Client: What chemical problem does this site pose?

Consultant: The target, a DUF4124 domain-containing protein from Comamonas kerstersii, mixes greasy side chains with charged ones across helices, strands and loops. A minibinder has to cover the former without burying the latter unpaired. None of these binders has been made or assayed; structures and outcomes alike are computed.

Client: The target sequence is: MQAAPETSAPDQDKAREAAQRKAEEDERKKHEARQAEVRRSNCQRARAMQASLQSGALHAYVNEKGERGLMTDAQRQAELQRTQAAIKDNCR

The starting binder is: GLSPAEIERLSFDEALDAAERLYRELARRRGEPPYDPRVPWLDYLADTPEGRAILERLERAWRERNR

The two are predicted to dock like this:
Amino acid sequence: MQAAPETSAPDQDKAREAAQRKAEEDERKKHEARQAEVRRSNCQRARAMQASLQSGALHAYVNEKGERGLMTDAQRQAELQRTQAAIKDNCR
Amino acid sequence: GLSPAEIERLSFDEALDAAERLYRELARRRGEPPYDPRVPWLDYLADTPEGRAILERLERAWRERNR
Repeated sequence: MQAAPETSAPDQDKAREAAQRKAEEDERKKHEARQAEVRRSNCQRARAMQASLQSGALHAYVNEKGERGLMTDAQRQAELQRTQAAIKDNCR
Repeated sequence: GLSPAEIERLSFDEALDAAERLYRELARRRGEPPYDPRVPWLDYLADTPEGRAILERLERAWRERNR
């Protein structure tokens, strides 16, 4: 039987526990990075939508009945409010 | 692409369909992802003469529908 490389069983338990903590930390960091990336993407989209809504550009809109039209001033204001909330939530 | 005379004959729905076709063509040329209706896509049309003509027709046809 080949001996363990210069370590005893209690030392191997410590190394295993440290490796488990490291792996758990790495998974947490990956999750946080994915969440940060999602927020950054949402922020960029929300800022672009805000700029477009404020420019007076035409926006296609589908109403509650599924009919296609152009966004009214009231719909523009409502969408701008939602966009501003998205900026607050995602841009910091 | 559509001629100015063809654009002037479009109904609102036809003008919107033409706008969507042109948007997809412009996005493809720019290497952008396929059409995403959540993006404010009509803005992209203003960069070309055909796109501006379609936008003007779209707005006029909308006003005619809502007189």

Each candidate mutates the incumbent, the best binder so far. What does Trp41→Leu do?

Consultant: Binder Trp41 rests against target Ala60. The prediction is a large loss, with no reliable pose. This arrangement may depend on the broad indole ring.

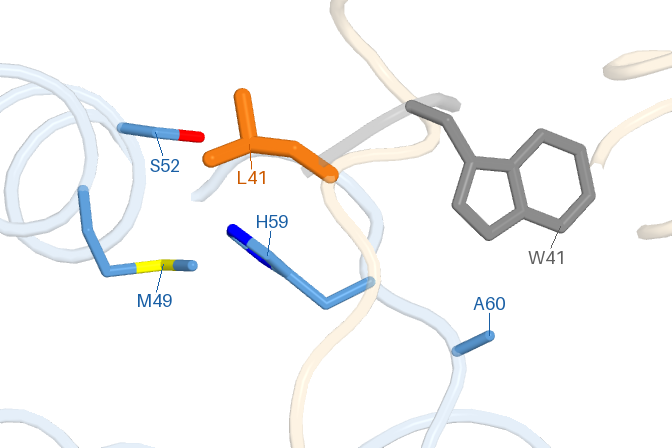
Trp41→Leu near target Ser52, His59 and Ala60, with the old side chain gray, the new one orange and target residues blue. Only one of the repeated predictions is pictured each time, with dashes for its possible hydrogen bonds; a bond that most other predictions lack is treated as absent in the text.

Client: And Leu58→Trp with Arg65→Gln?

Consultant: The binder's Leu58 touches target Leu70, while Arg65 hydrogen-bonds to the backbone of target Arg68. A large loss is predicted, and docking becomes uncertain. Tryptophan may be too bulky, but the mutations cannot be separated.

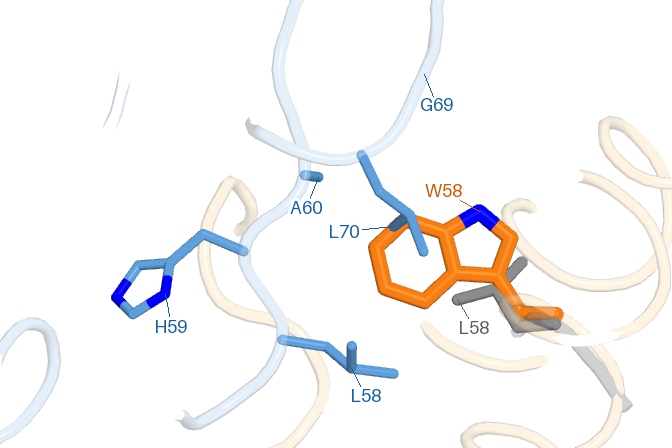
Leu58→Trp, laid onto the earlier pose, near target Leu58 and Leu70.

Client: What about Phe12→Tyr with Leu42→Val?

Consultant: Phe12 covers target Arg68, Gly69 and Leu70; Leu42 covers target Leu58, His59 and Ala60. Together they give a large predicted loss and no dependable pose. Valine's shorter reach is one possible cause.

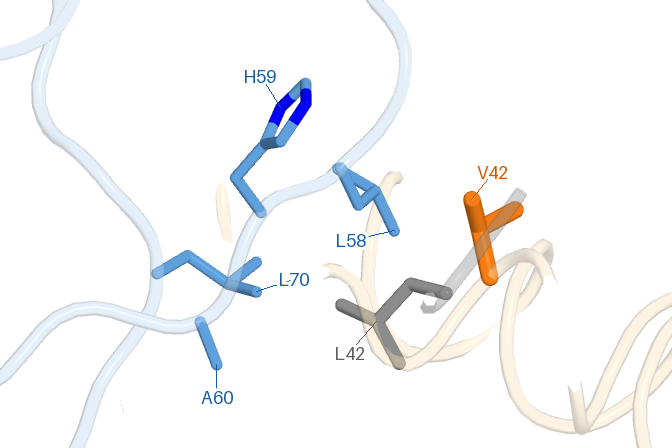
Leu42→Val beside target Leu58, His59 and Ala60.

Client: Leu16→Phe?

Consultant: Leu16 lies against target Arg68. This is a predicted gain, and it becomes the incumbent. Phenylalanine keeps that contact and reaches target Ala60 too, probably covering more nonpolar surface.

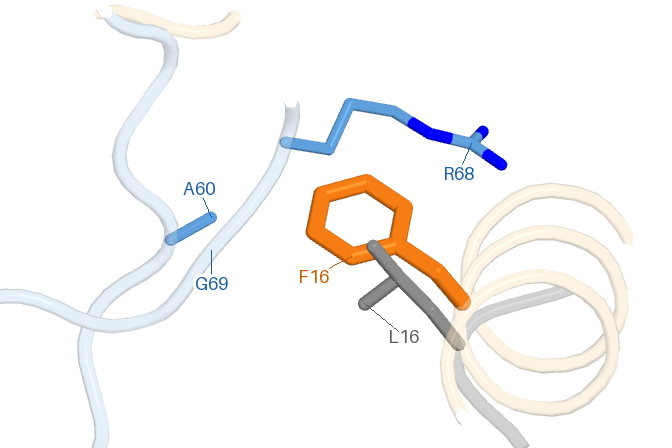
Leu16→Phe beside target Ala60, Arg68 and Gly69.

Client: Suppose Phe16→Leu comes with Arg65→Gln.

Consultant: Phe16 spans target Ala60 and Arg68, and Arg65 now only grazes Arg68. The pair brings a predicted loss. Leucine gives up Ala60 and glutamine makes no lasting contact, consistent with the ring mattering.

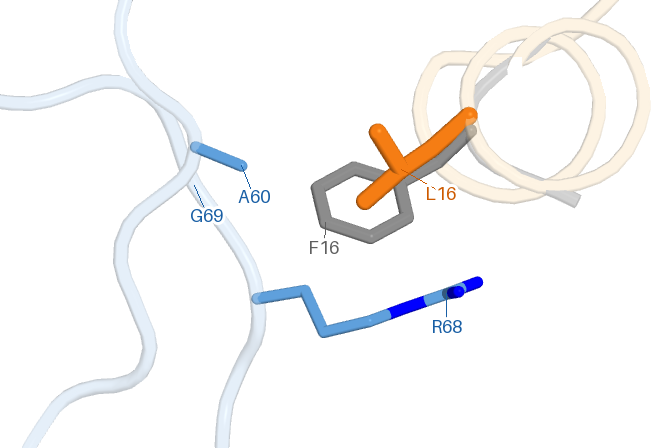
Phe16→Leu beside target Ala60 and Arg68.

Client: How about Asp43→Asn, Leu58→Val, Glu59→Ala and Arg65→Met?

Consultant: Asp43 hydrogen-bonds to target Ser52. Binder Leu58, Glu59 and Arg65 meet target Leu70, Leu58 and, faintly, Arg68, respectively. The predicted loss is large. Valine still reaches Leu70, but asparagine drops the hydrogen bond, alanine only brushes the target, methionine has no lasting contact, and binder Phe12 leaves Leu70. Several weakened contacts probably add up.

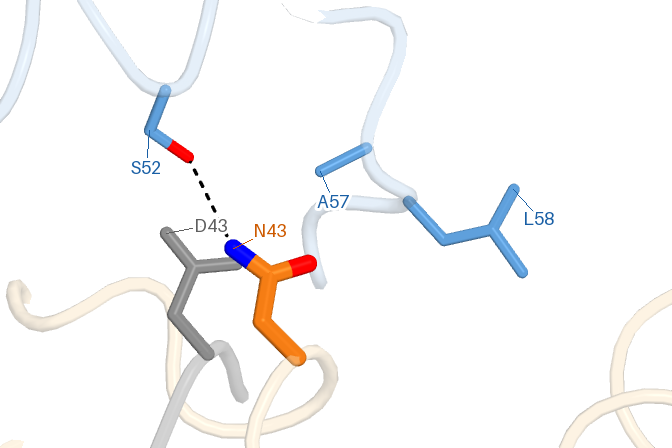
Asp43→Asn near target Ser52, Ala57 and Leu58.

Client: Leu58→Phe alone?

Consultant: That replaces the binder leucine touching target Leu70. It produces a large predicted loss, without a credible pose. An aromatic ring may not fit the space.

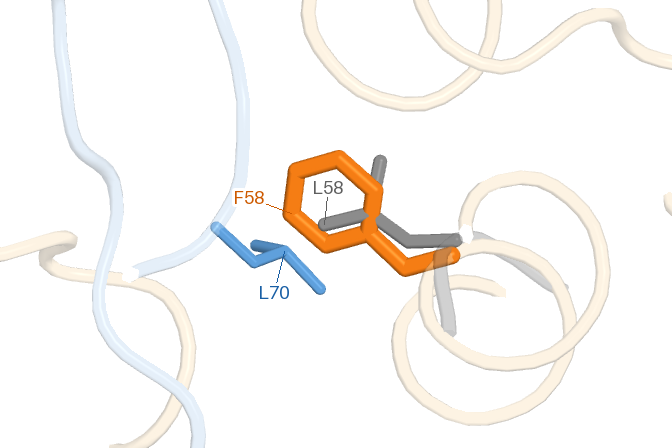
Leu58→Phe, laid onto the earlier pose, beside target Leu70.

Client: Leu42→Trp with Leu55→Met?

Consultant: Both binder leucines touch target Leu58, and Leu42 also meets His59 and Ala60. The predicted result is a large loss. No pose is trustworthy; tryptophan could crowd the target strand, though methionine may contribute.

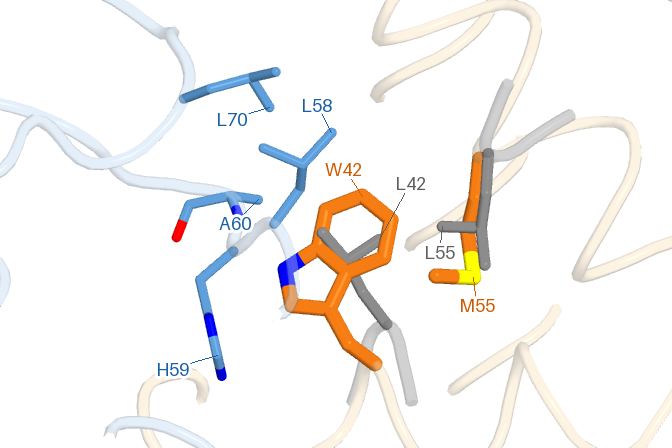
Leu42→Trp and Leu55→Met near target Leu58, His59 and Ala60.

Client: What happens with Pro33→His and Glu59→Ala?

Consultant: Pro33 sits in a loop without lasting target contact, while Glu59 leans on target Leu58. Predicted binding suffers a large loss, and the pose is unresolved. Alanine may remove useful packing, or the loop may change shape.

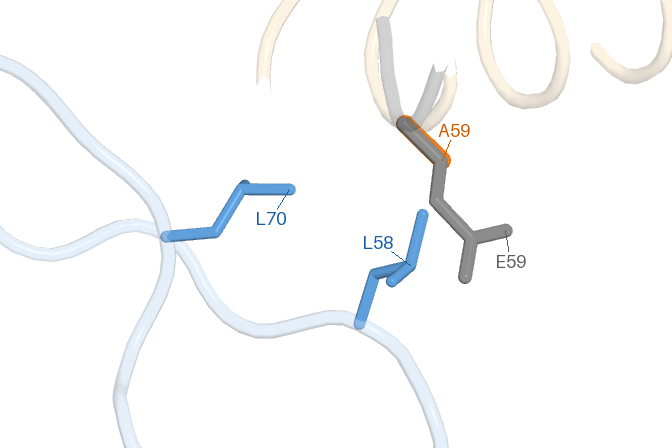
Glu59→Ala, laid onto the earlier pose, near target Leu58 and Leu70.

Client: Phe12→Gly?

Consultant: The ring lies across target Arg68, Gly69 and Leu70. Removing it means a large predicted loss and no reliable docking. Glycine offers no side chain and probably loosens the binder helix.

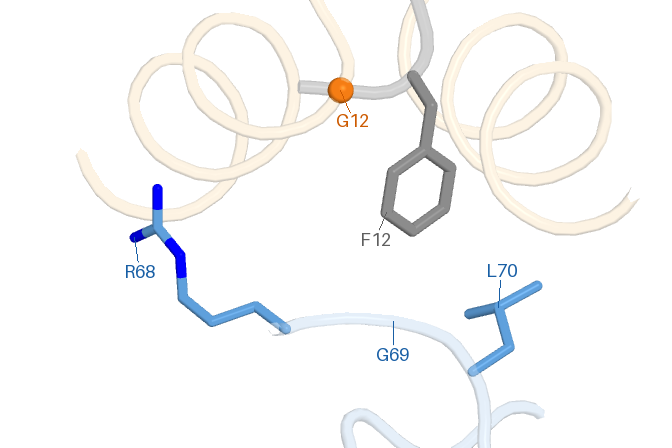
Phe12→Gly beside target Arg68, Gly69 and Leu70.

Client: And Leu58→Tyr?

Consultant: Again, this is the binder leucine against target Leu70. A large loss is predicted, with no settled pose. Tyrosine joins phenylalanine and tryptophan in suggesting limited room here.

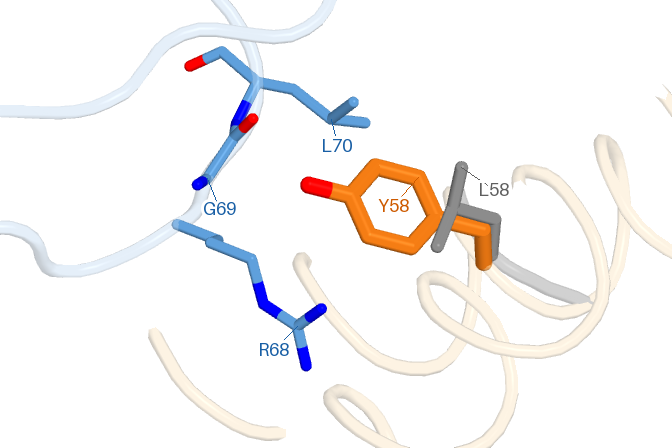
Leu58→Tyr, laid onto the earlier pose, near target Gly69 and Leu70.

Client: Take Asp13→Glu, Leu42→Arg, Glu59→Arg and Arg65→Glu together.

Consultant: Asp13 forms a salt bridge and a backbone hydrogen bond with target Arg68, which Arg65 grazes. Leu42 and Glu59 both touch target Leu58. The set gives a large predicted loss and no convincing pose. Charge in Leu42's nonpolar seat is one suspect.

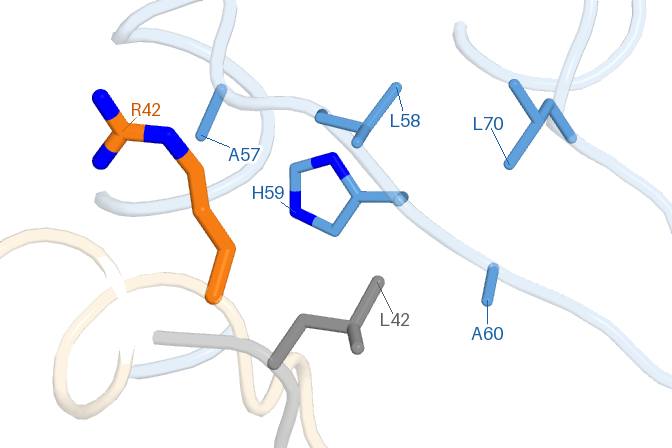
Leu42→Arg near target Leu58, His59 and Ala60.

Client: Pro33→Glu with Pro40→Met?

Consultant: Pro33 has no stable target contact; Pro40, in the binder's strand, touches target Met49 and Ser52. This candidate earns a predicted gain and takes over as incumbent. The pose shifts: Met40 rests on target Ala60 and pairs with it backbone to backbone, Glu33 grazes target Arg45, and binder Tyr35 settles onto target Asn42, Arg45 and Ala46. Binder Phe12 leaves Leu70, Trp41 leaves Ala60, and Asp13 loses its backbone bond to Arg68. Proline lacks an amide hydrogen, so replacing it plausibly permits strand pairing, though neither mutation is isolated.

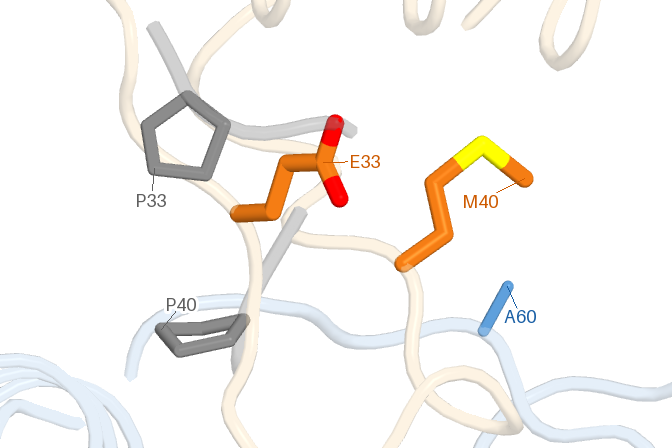
Pro40→Met and Pro33→Glu with target Ala60, the old binder laid onto the new pose.

Client: What of Asp17→Asn, Glu20→Asp, Pro34→Val and Leu55→Trp?

Consultant: Both acids form salt bridges with target Arg68. Pro34 skims target Arg45 and Met49, and Leu55 skims target Leu58. The outcome is a large predicted loss. Asn17 manages a hydrogen bond to Arg68 and Trp55 presses on target Leu58, but Asp20 and Val34 lose touch. Binder Tyr35 also leaves target Asn42 and Ala86, and Asp36 leaves target Glu79. The missing salt bridges probably contribute.

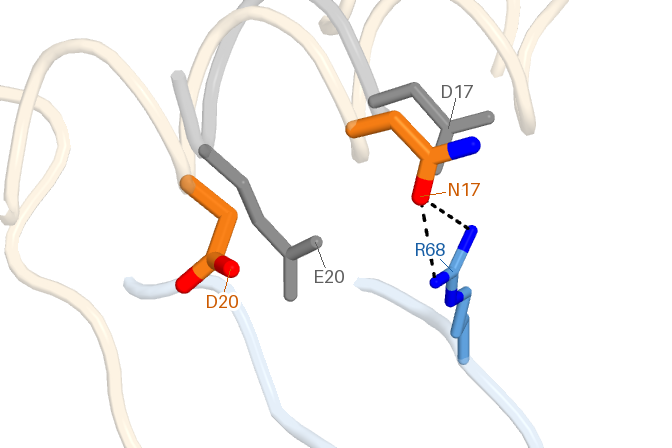
Asp17→Asn and Glu20→Asp near target Arg68.

Client: And Phe12→Tyr, Arg30→Ala, Trp41→Leu and Leu45→Ala?

Consultant: Phe12 touches target Arg68 and Gly69, and Trp41 now lies on target Ala48, Met49 and Ser52. Arg30 and Leu45 have no lasting target contact. A predicted gain makes this the incumbent. Leu41 nestles against target Ser52 and His59, Tyr12 only brushes the target, and neither alanine engages it. Binder Asp43 pairs backbones with target Leu58, Asp13 regains its backbone bond to Arg68, and Phe16 adds Gly69, while Leu42 leaves His59. Trp41→Leu alone was a predicted loss earlier, so the shifted pose or accompanying mutations may change what fits.

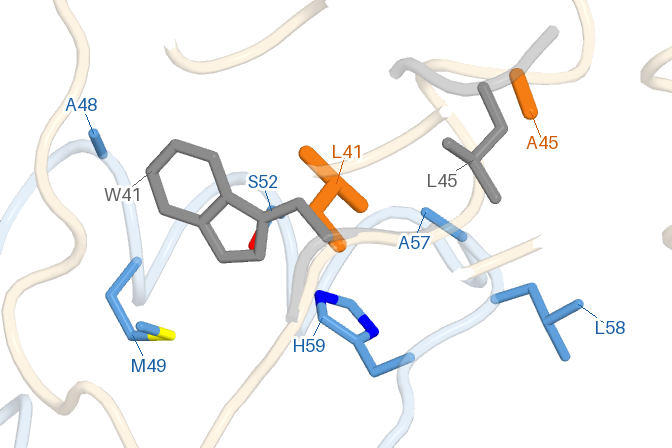
Trp41→Leu and Leu45→Ala near target Met49, Ser52 and His59.

Client: Phe16→Thr, Asp17→Val, Glu20→Gln and Pro34→Gln?

Consultant: Phe16 covers target Ala60, Arg68, Gly69 and Leu70, the acids pair with Arg68, and Pro34's backbone hydrogen-bonds to target Arg45. The prediction shows a large loss, with no secure pose. Stripping both ring and charges from around Arg68 is the likely cause.

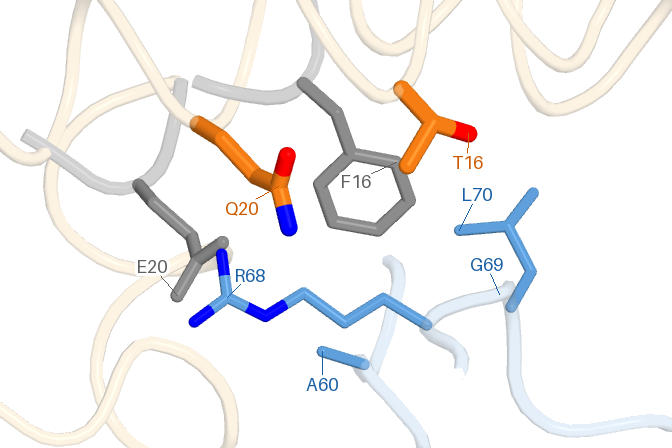
Phe16→Thr and Glu20→Gln near target Ala60, Arg68 and Leu70.

Client: Ala53→Arg?

Consultant: Ala53, in a binder helix, makes no lasting target contact. Predicted binding is essentially unchanged, so the incumbent stays. Arginine finds no partner either, presumably being too far away.

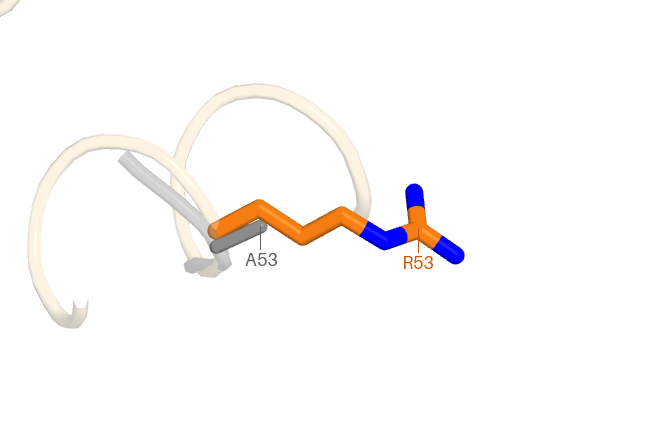
Ala53→Arg, with no target residue close enough to draw.

Client: How do Glu33→Arg, Asp36→Glu, Leu42→Lys and Glu59→His fare?

Consultant: Glu33 grazes target Arg45, and Asp36 touches the like-charged target Glu79. Leu42 pairs backbones with target Leu58 and rests on it and Ala60; Glu59 also touches that leucine. They bring a large predicted loss and no dependable pose. Lysine may be poorly buried, or Arg33 may repel Arg45.

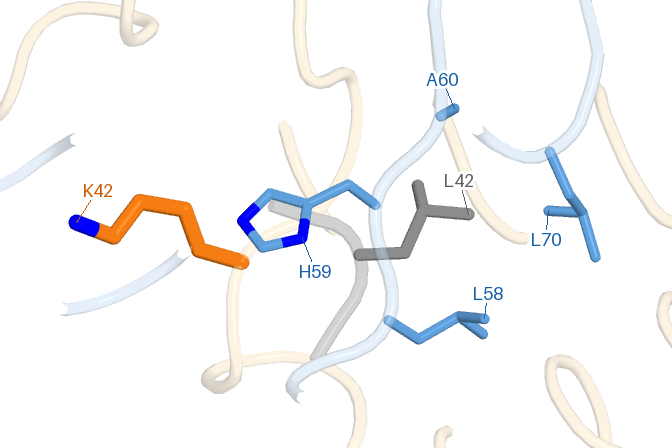
Leu42→Lys, laid onto the earlier pose, near target Leu58 and Ala60.

Client: Ala18→Leu with Asp47→Ala?

Consultant: Neither binder residue holds a target contact. There is no appreciable predicted gain or loss, and the incumbent remains. The replacements also stay clear of the target, which probably explains it.

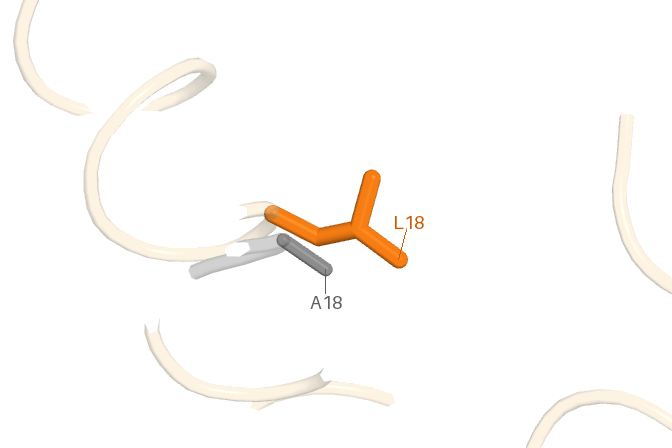
Ala18→Leu, with no target residue near enough to show.

Client: Which design comes out best?

Consultant: The one carrying Phe12→Tyr, Leu16→Phe, Arg30→Ala, Pro33→Glu, Pro40→Met, Trp41→Leu and Leu45→Ala. It has a confidently modelled interface and a large predicted gain over the start.

Its sequence is: GLSPAEIERLSYDEAFDAAERLYRELARRAGEEPYDPRVMLLDYAADTPEGRAILERLERAWRERNR

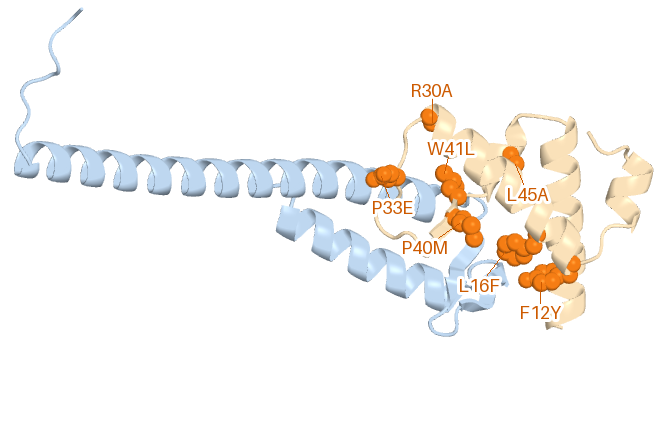
The final complex, target pale blue and binder pale orange, with side chains that differ from the start as orange spheres.

Client: So what does this target want?

Consultant: The predictions favor surrounding target Arg68 with acids at binder positions 13, 17 and 20, plus phenylalanine at 16 reaching toward target Ala60. They favor backbone pairing from binder Met40, Leu42 and Asp43 to target Ala60 and Leu58, with no proline at 40. Binder Val39 and Leu41 supply nonpolar packing around target His59, Tyr35 covers the helix bearing target Arg45, and Leu58 and Trp62 cover target Leu70.

They disfavor aromatics at binder position 58, glycine at 12, and removing the charges facing Arg68. Keep leucine at 42, since every replacement accompanied a large predicted loss, though always alongside other mutations. Binder positions 18, 47 and 53 appear tolerant, while the side chain that suits 41 seems to depend on the pose and its neighbors.